Interviewer: How does a small protein grip a surface where a few greasy side chains lie among arginines, lysines and polar groups? That is the problem on this bacterial BadM/Rrf2 family transcriptional regulator.

The target sequence is MRLSLFSDYSLRVLMFAALKGESFSLSEVAEAYAISRHHLVKVVNYLAKLGYLETRRGRGGGIALGMPAEDIRIGMVVRRTEDTPFIVECFDKQHNTCPINGSCRLKGALAQAVNAFYETLDCHTLRDLVAGSAGADMRVTLLSQ

The starting minibinder, 63 residues long, is PNFSADEAFFERLRELAKNGQYDAALALVRQEVDDEEGIDRYLEILRNDFDGEFSALIEYFRQ

The predicted pose of the binder on its target:
């Protein structure tokens, strides 16, 4: 099971924004994670469209967190940055001709597991991820450059 | 991963903007973003990171 790179980078940028606590440049976060600016500009643009980030125009502009970190649920971020949560071919309801589709226990079990995945992530906010000694360690690693 | 392709994309975008080839530059951006507000934001993010280098392209887009 794998998150897309887009979701992975989205979570990384949000954690960086929460740890920074002020505006930052695309290059700052790109250098901190060793990720290409081309990938990150698309991530930042989309997160700003969703309201998770904000961008300021003009001289002294930059990127910042667009809402309080305690209001950002991790499961919701992943839902909004994945096209589909986890693709299993039999979940394509328009092309699924499986003769047991209406009573398939495996399909039901997989749907339940996907829901549990998102429910578990939604127990955490962005603030929770960057709090405490773990947050202090991440801040040193990412921001002392 | 295609780091050289990613660098080439930005270098091509910068060259087109520098040369005043704004419609070609915007065509590259539209491959990445399909809405007008998103294009404006995309260009502003790059402008801030590239020390204002895309200012003329942004002005052209906004007219």
């Amino acid at each position: 099971m794998r998150l897309s790179l887009f979701s992975d980078y989205s979570l990384r940028v949000l954690m960086f924004a929460a740890l920074k606590g002020e505006s930052f440049s695309l290059s700052e976060v790109a250098e901190a994670y060793a990720i290409s600016r081309h990938h990150l500009v698309k991530v930042v643009n989309y997160l700003a469209k969703l309201g998770y980030l904000e961008t300021r125009r003009g001289r002294g502009g930059g990127i910042a967190l667009g809402m309080p970190a305690e209001d950002i649920r991790i499961g919701m971020v992943v839902r909004r940055t994945e096209d589909t949560p986890f693709i299993v071919e039999c979940f394509d309801k328009q092309h699924n001709t499986c003769p047991i589709n209406g009573s398939c226990r495996l399909k039901g079990a997989l749907a339940q597991a996907v829901n549990a995945f998102y429910e578990t992530l939604d127990c955490h906010t962005l603030r929770d991820l960057v709090a405490g000694s773990a947050g202090a360690d991440m801040r040193v690693t990412l921001l002392s450059q | 991963p295609n780091f050289s392709a990613d660098e080439a994309f930005f270098e091509r975008l910068r060259e087109l903007a520098k040369n005043g080839q704004y419609d070609a530059a915007l065509a590259l951006v539209r491959q990445e973003v399909d809405d007008e507000e998103g294009i404006d934001r995309y260009l502003e993010i790059l402008r801030n990171d590239f020390d204002g280098e895309f200012s003329a392209l942004i002005e052209y887009f906004r007219q």

Designer: It has to cover the target's Val41 and Val44 while accommodating its Arg37, His38, Lys42 and Asn45. The binder's third helix makes most of the contact, helped by the first two. All structures here are computed, as is the effect of every mutation, and nothing is measured. Each round mutates the best binder so far, the parent sequence.

Interviewer: What comes of Asn48 to Leu with Arg62 to Tyr?

Designer: Asn48, in helix 3, hydrogen-bonds to the backbone of target Arg56 and touches Gly61, while Arg62, in helix 4, sits near the like-charged target Arg57. The pair is predicted to diminish binding. Leucine rests on target Gly61 and Gly62, and tyrosine finds no steady partner. The lost hydrogen bond may outweigh any relief from repulsion.

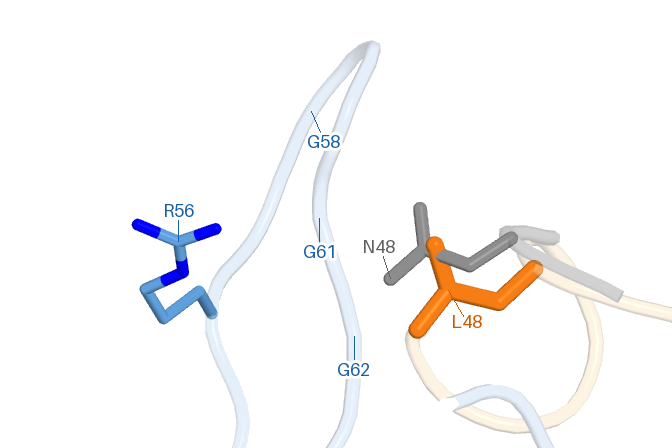
Asn48 to Leu, with the old side chain gray, the new one orange, and target Arg56, Gly58, Gly61 and Gly62 blue. Here and below, any dashes link polar atoms that lie close in one sampled model; the text goes by what most predictions agree on, which may be fewer bonds.

Interviewer: And Ile45 to Met?

Designer: Ile45, in helix 3, nestles among target Leu26, Val41, Val44, Asn45 and Thr55. Methionine scores below the parent sequence, and the binder can no longer be placed reliably. The patch may prefer a compact, branched shape to a long, flexible one.

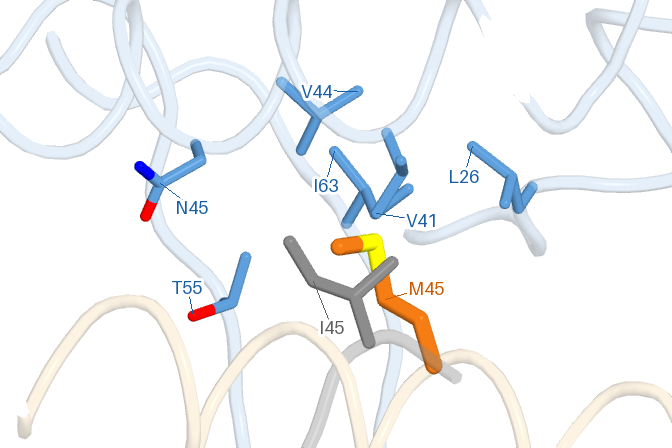
Ile45 to Met, with target Leu26, Val41, Val44, Asn45, Thr55 and Ile63.

Interviewer: What about Asp40 to Glu with Arg41 to Gln?

Designer: Both lie in helix 3. Asp40 forms a salt bridge with target Arg57. Arg41 hydrogen-bonds to the side chain and backbone of target Asn45 and lies against Ala48, Lys49 and Thr55. Predicted binding is reduced. The bridge and hydrogen bonds survive, but glutamine lacks arginine's packing, which may be the cost.

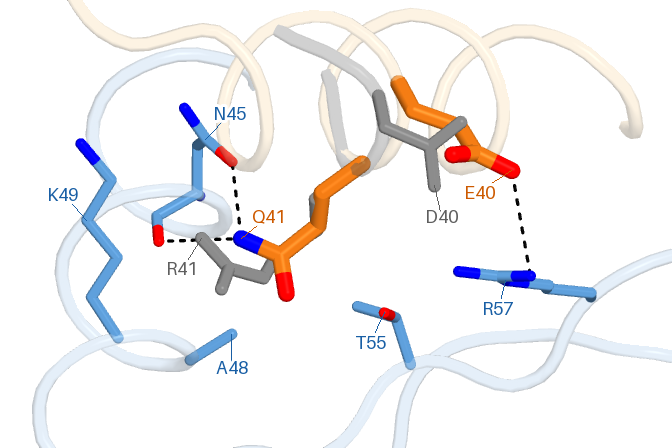
Arg41 to Gln and Asp40 to Glu, with target Asn45, Ala48, Lys49, Thr55 and Arg57.

Interviewer: How does Glu32 to Lys fare?

Designer: From helix 2, Glu32 hydrogen-bonds to target His38 and pairs with Lys42. The variant is predicted to bind more weakly, and its position is uncertain. Reversing the charge probably turns attraction to that lysine into repulsion.

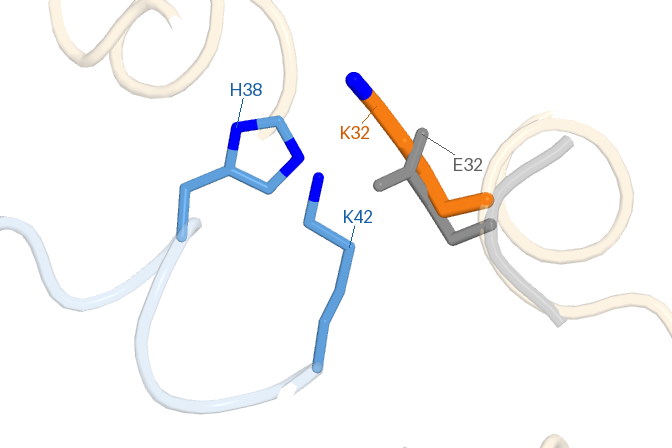
Glu32 to Lys, laid onto the earlier pose, with target His38 and Lys42.

Interviewer: What does Arg41 to Gly do?

Designer: Arg41 spans target Asn45, Ala48, Lys49 and Thr55. Glycine is predicted to diminish binding, and no dependable arrangement emerges. Removing the side chain presumably forfeits its contacts and may loosen the helix.

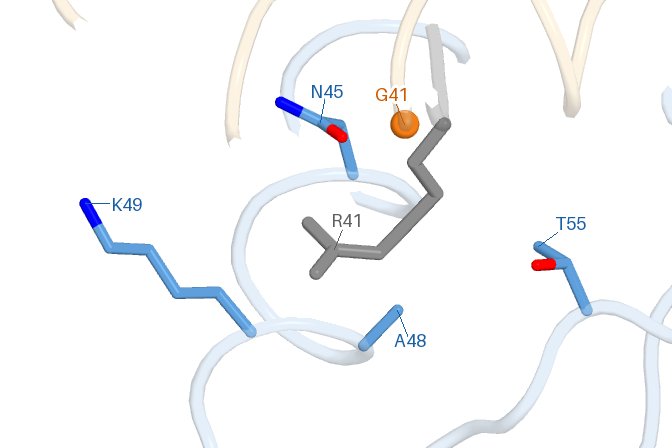
Arg41 to Gly, with target Asn45, Ala48, Lys49 and Thr55.

Interviewer: And Phe3 to Tyr with Arg41 to His?

Designer: Phe3, in the opening loop, touches target Ser36, and Arg41 bonds to target Asn45. This round scores below the parent sequence. Tyrosine keeps its contact, while histidine touches target Ala48 and bonds to Thr55 instead of Asn45. Its shorter reach is a plausible cause, though the mutations are not separated.

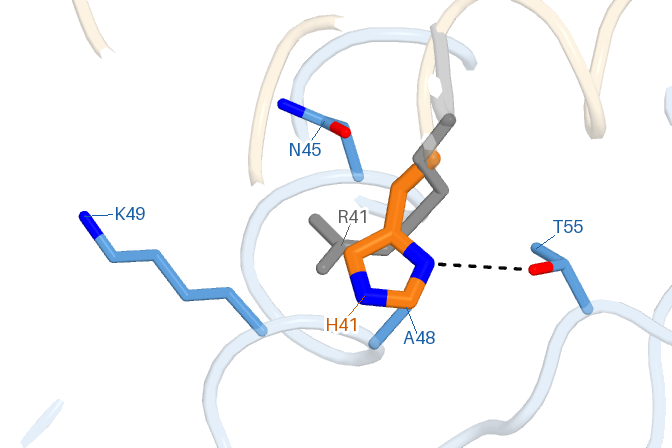
Arg41 to His, with target Asn45, Ala48, Lys49 and Thr55.

Interviewer: What about Arg41 to Gln alone?

Designer: The arginine both bonds to target Asn45 and packs around it. Predicted binding is sharply reduced, with no trustworthy placement. The drop was smaller alongside Asp40 to Glu, so that mutation may cushion it, though how is unclear.

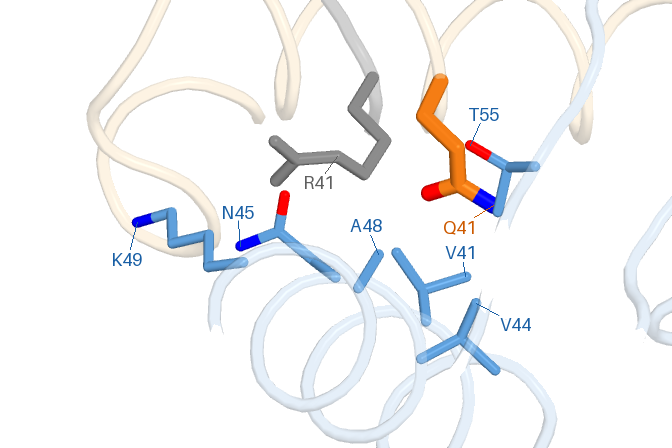
Arg41 to Gln, with target Val41, Val44, Asn45, Ala48, Lys49 and Thr55.

Interviewer: How does Ala24 to Glu turn out?

Designer: Ala24, in helix 2, has no lasting contact with the target. Predicted binding is essentially unchanged. Glutamate finds no partner either, which likely explains it, and the starting design remains the parent sequence.

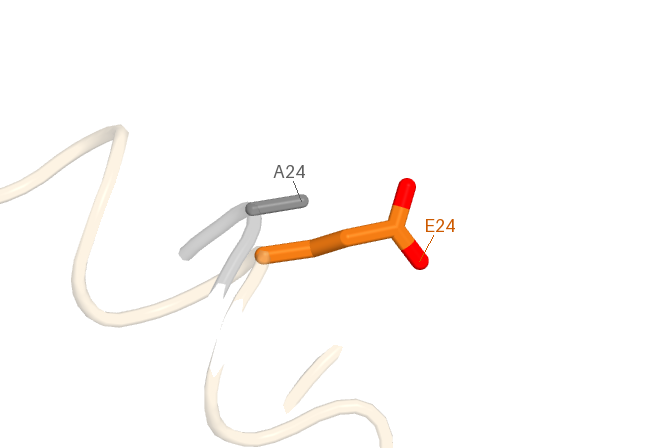
Ala24 to Glu, with no target residue near enough to draw.

Interviewer: What follows from Arg41 to Gln with Asp49 to Tyr?

Designer: Arg41 holds target Asn45. Asp49, in helix 3, touches target Leu26, hydrogen-bonds to Ser27 and forms a salt bridge with Arg37. The variant scores far below the parent sequence, and its binding mode is unresolved. Bulky, neutral tyrosine probably suits that spot poorly, but the glutamine alone already produces a large drop.

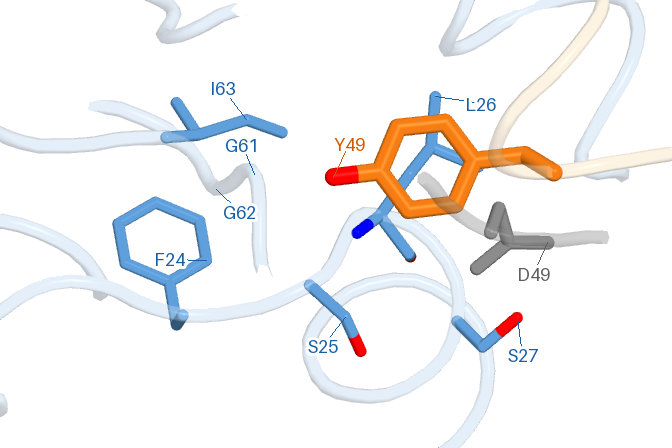
Asp49 to Tyr, with target Phe24, Ser25, Leu26, Ser27, Gly61, Gly62 and Ile63.

Interviewer: And Asp40 to Leu with Ile45 to Val?

Designer: Asp40 pairs with target Arg57, and Ile45 covers the hydrophobic patch. Together the mutations are predicted to diminish binding. Leucine has no steady partner, and the smaller valine keeps target Leu26, Val41 and Thr55 but misses Val44 and Asn45. Either loss could matter.

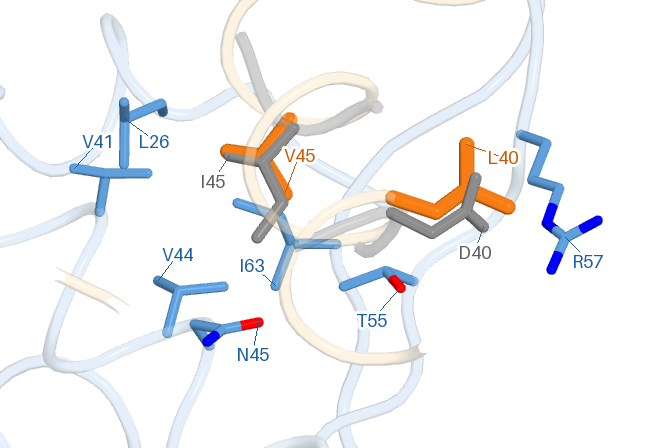
Ile45 to Val and Asp40 to Leu, with target Leu26, Val41, Val44, Asn45, Thr55, Arg57 and Ile63.

Interviewer: What does Glu7 to Asp do?

Designer: Glu7, in helix 1, makes no steady target contact. Aspartate is predicted to boost binding and joins the parent sequence. It forms a salt bridge with target Arg37, perhaps because the shorter chain positions its charge better. The gain comes despite binder Asp35 losing its bridge to target Lys49.

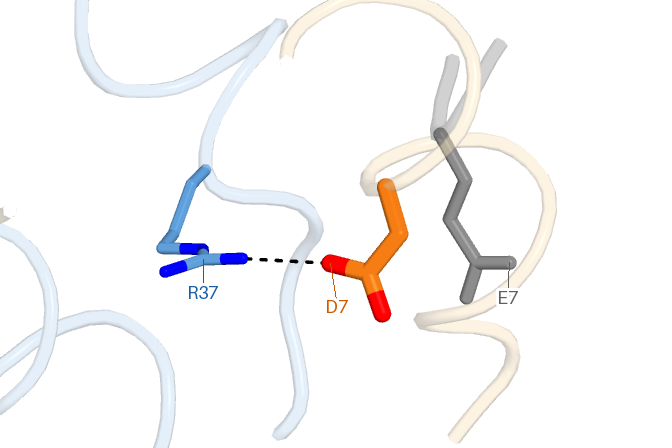
Glu7 to Asp, with target Arg37.

Interviewer: What about Glu32 to Asp with Asp49 to Glu?

Designer: Glu32 meets target His38 and Lys42, while Asp49 meets target Leu26, Ser27 and Arg37. This variant is predicted to bind more tightly, so both mutations carry forward. Asp32 keeps the His38 hydrogen bond and gains a salt bridge to Lys42. Glu49 keeps the old contacts and adds packing against Arg37, and binder Asp35 regains its bridge. Adjusting the acids' reach may improve the fit, but neither can be credited alone.

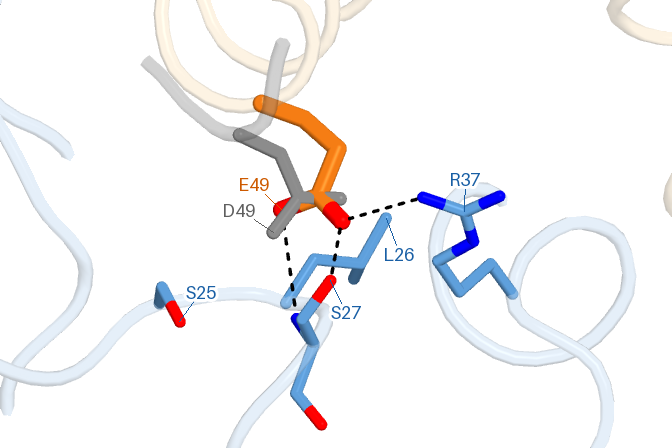
Asp49 to Glu, with target Ser25, Leu26, Ser27 and Arg37.

Interviewer: How do Arg41 to Gly and Glu49 to Asp fare?

Designer: Arg41 grips the region around target Asn45, and Glu49 engages target Leu26, Ser27 and Arg37. Predicted binding is greatly reduced. Glycine only grazes Asn45, whereas aspartate retains the hydrogen bonds and salt bridge, so the missing arginine seems the likelier cause.

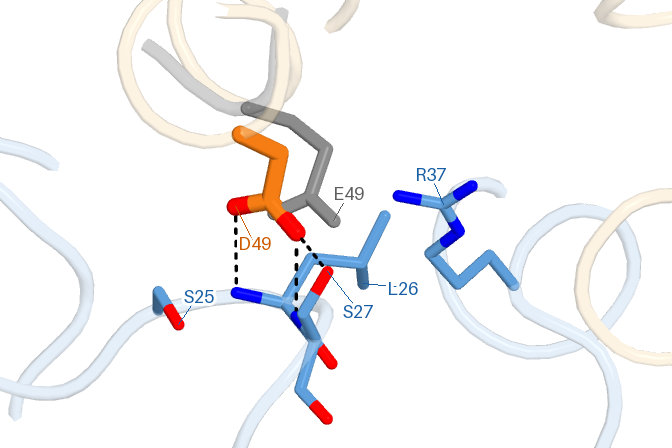
Glu49 to Asp, with target Ser25, Leu26, Ser27 and Arg37.

Interviewer: And Arg41 to Lys with Glu49 to Gly?

Designer: Arg41 bonds to target Asn45, and Glu49 to target Ser27 and Arg37. The pair scores far below the parent sequence. Lysine merely brushes target Thr55, and glycine offers backbone hydrogen bonds to Ser27 and Arg37 but no salt bridge. Positive charge alone apparently cannot reproduce arginine's contacts, though both mutations may contribute.

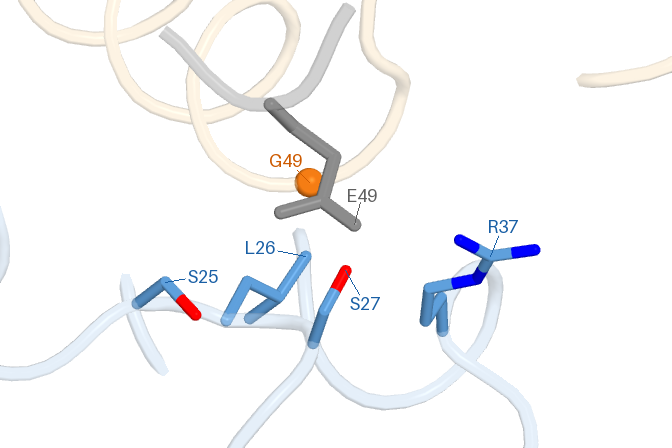
Glu49 to Gly, with target Ser25, Leu26, Ser27 and Arg37.

Interviewer: What comes of Asp32 to Glu with Asn48 to Asp?

Designer: Asp32 engages target His38 and Lys42, and Asn48 meets target Arg56 and Gly61. Predicted binding is about the same, and the parent sequence stays. The binder shifts, with Glu32 keeping the Lys42 bridge and Asp48 left unpartnered. New packing of binder Phe3 against target Leu5, Tyr9 and His39 may offset the losses.

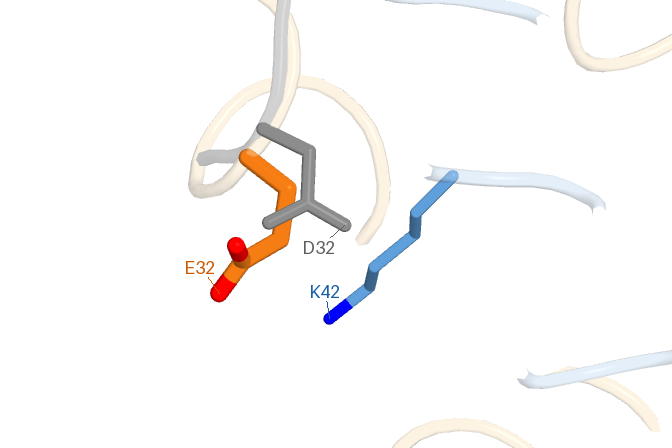
Asp32 to Glu, with the old binder laid onto the new pose beside target Lys42.

Interviewer: What about Gln21 to Asp with Arg47 to Asn?

Designer: Neither Gln21, in a loop, nor Arg47, in helix 3, steadily touches the target. The variant scores above the parent sequence and replaces it. The new residues make no steady contact either, although binder Tyr42 gains a backbone hydrogen bond to target Asn45 and binder Leu46 meets target Val41. A more negative binder may suit this basic surface, but the contacts do not settle the cause.

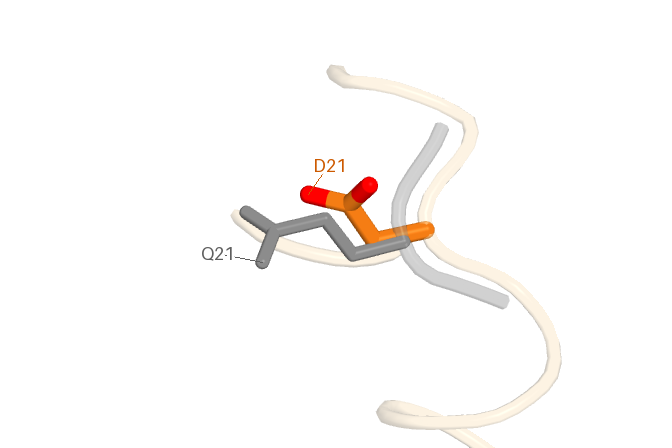
Gln21 to Asp, with no target residue near enough to draw.

Interviewer: And Asp6 to Gln with Arg41 to Tyr?

Designer: Asp6, in helix 1, rests against target Ser36 and His38, and Arg41 against target Asn45, Ala48 and Lys49. This variant is predicted to bind much more weakly. Glutamine keeps only Ser36, and tyrosine covers Ala48 and Lys49 without bonding to Asn45. Packing alone seems insufficient there, though losing His38 may also count.

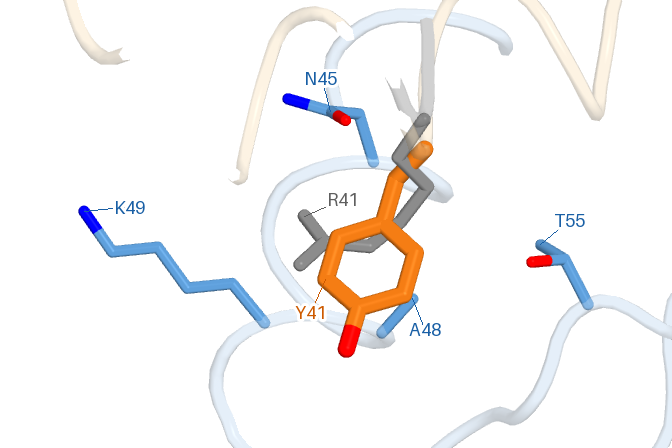
Arg41 to Tyr, with target Asn45, Ala48, Lys49 and Thr55.

Interviewer: How do Ile45 to Asp and Glu49 to Gln turn out?

Designer: Ile45 covers target Val41, Val44, Asn45 and Thr55, and Glu49 bonds to target Ser27 and Arg37. They are predicted to diminish binding severely when replaced this way, leaving the complex poorly defined. Burying a charge against valines and neutralizing a salt bridge could each be costly.

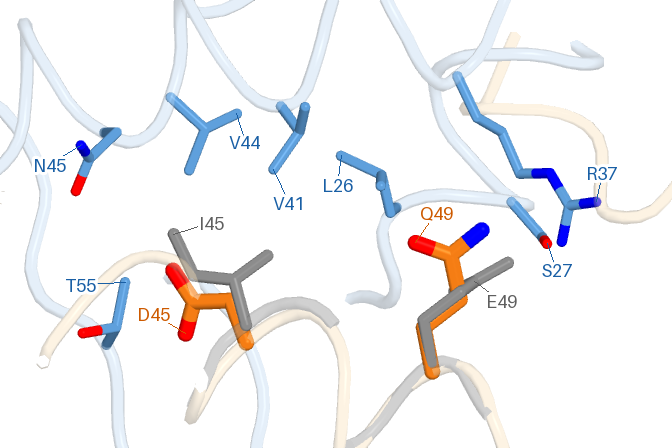
Ile45 to Asp and Glu49 to Gln, laid onto the earlier pose, with target Leu26, Ser27, Arg37, Val41, Val44, Asn45 and Thr55.

Interviewer: What does Phe10 to His do?

Designer: Phe10, in helix 1, lies across target Arg37, His38 and Val41. Predicted binding is strongly reduced. Histidine still touches Val41 and hydrogen-bonds to His38 but leaves Arg37, while binder Phe9 and Asp32 lose their contacts with target His38. The spot probably prefers a larger, nonpolar ring.

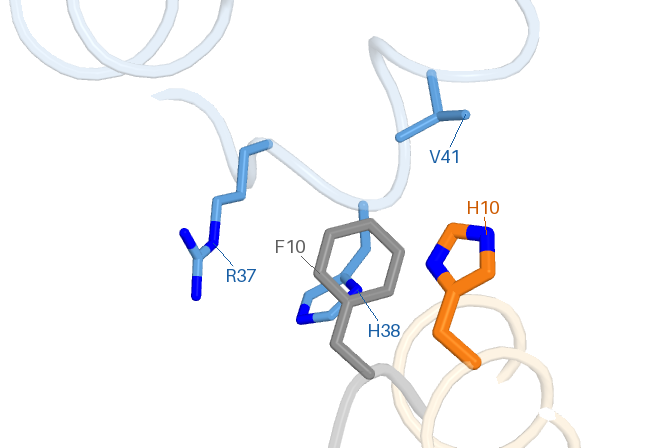
Phe10 to His, with target Arg37, His38 and Val41.

Interviewer: Which design comes out best overall?

Designer: The one carrying Glu7 to Asp, Gln21 to Asp, Glu32 to Asp, Arg47 to Asn and Asp49 to Glu. It scores far above the start, with a confidently predicted interface.

Its sequence is PNFSADDAFFERLRELAKNGDYDAALALVRQDVDDEEGIDRYLEILNNEFDGEFSALIEYFRQ

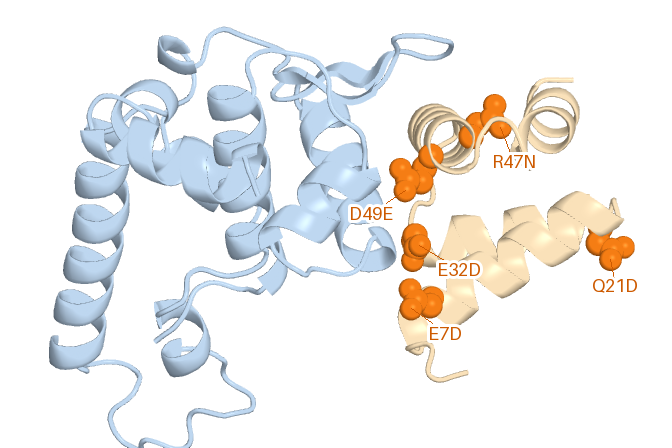
The final complex, with the target pale blue, the binder pale orange and side chains that differ from the start as orange spheres.

Interviewer: So what does this target want from a binder?

Designer: The predictions favor a nonpolar center, with binder Phe10 over target His38 and Val41, and binder Ile45 over target Val41 and Val44. Beside it they favor arginine at binder position 41, which both hydrogen-bonds to target Asn45 and packs along Ala48 and Lys49. Every variant that replaces it scores below its parent sequence.

Around that center they favor acids of suitable reach: binder Asp7 near target Arg37 and, as a pair, binder Asp32 by target His38 and Lys42 with binder Glu49 by target Ser27 and Arg37. They disfavor lysine at binder position 32, a polar ring at 10, and the variants with a longer, smaller or charged residue at 45. The predicted gains come from keeping the center intact while tuning the length and charge of the side chains around it.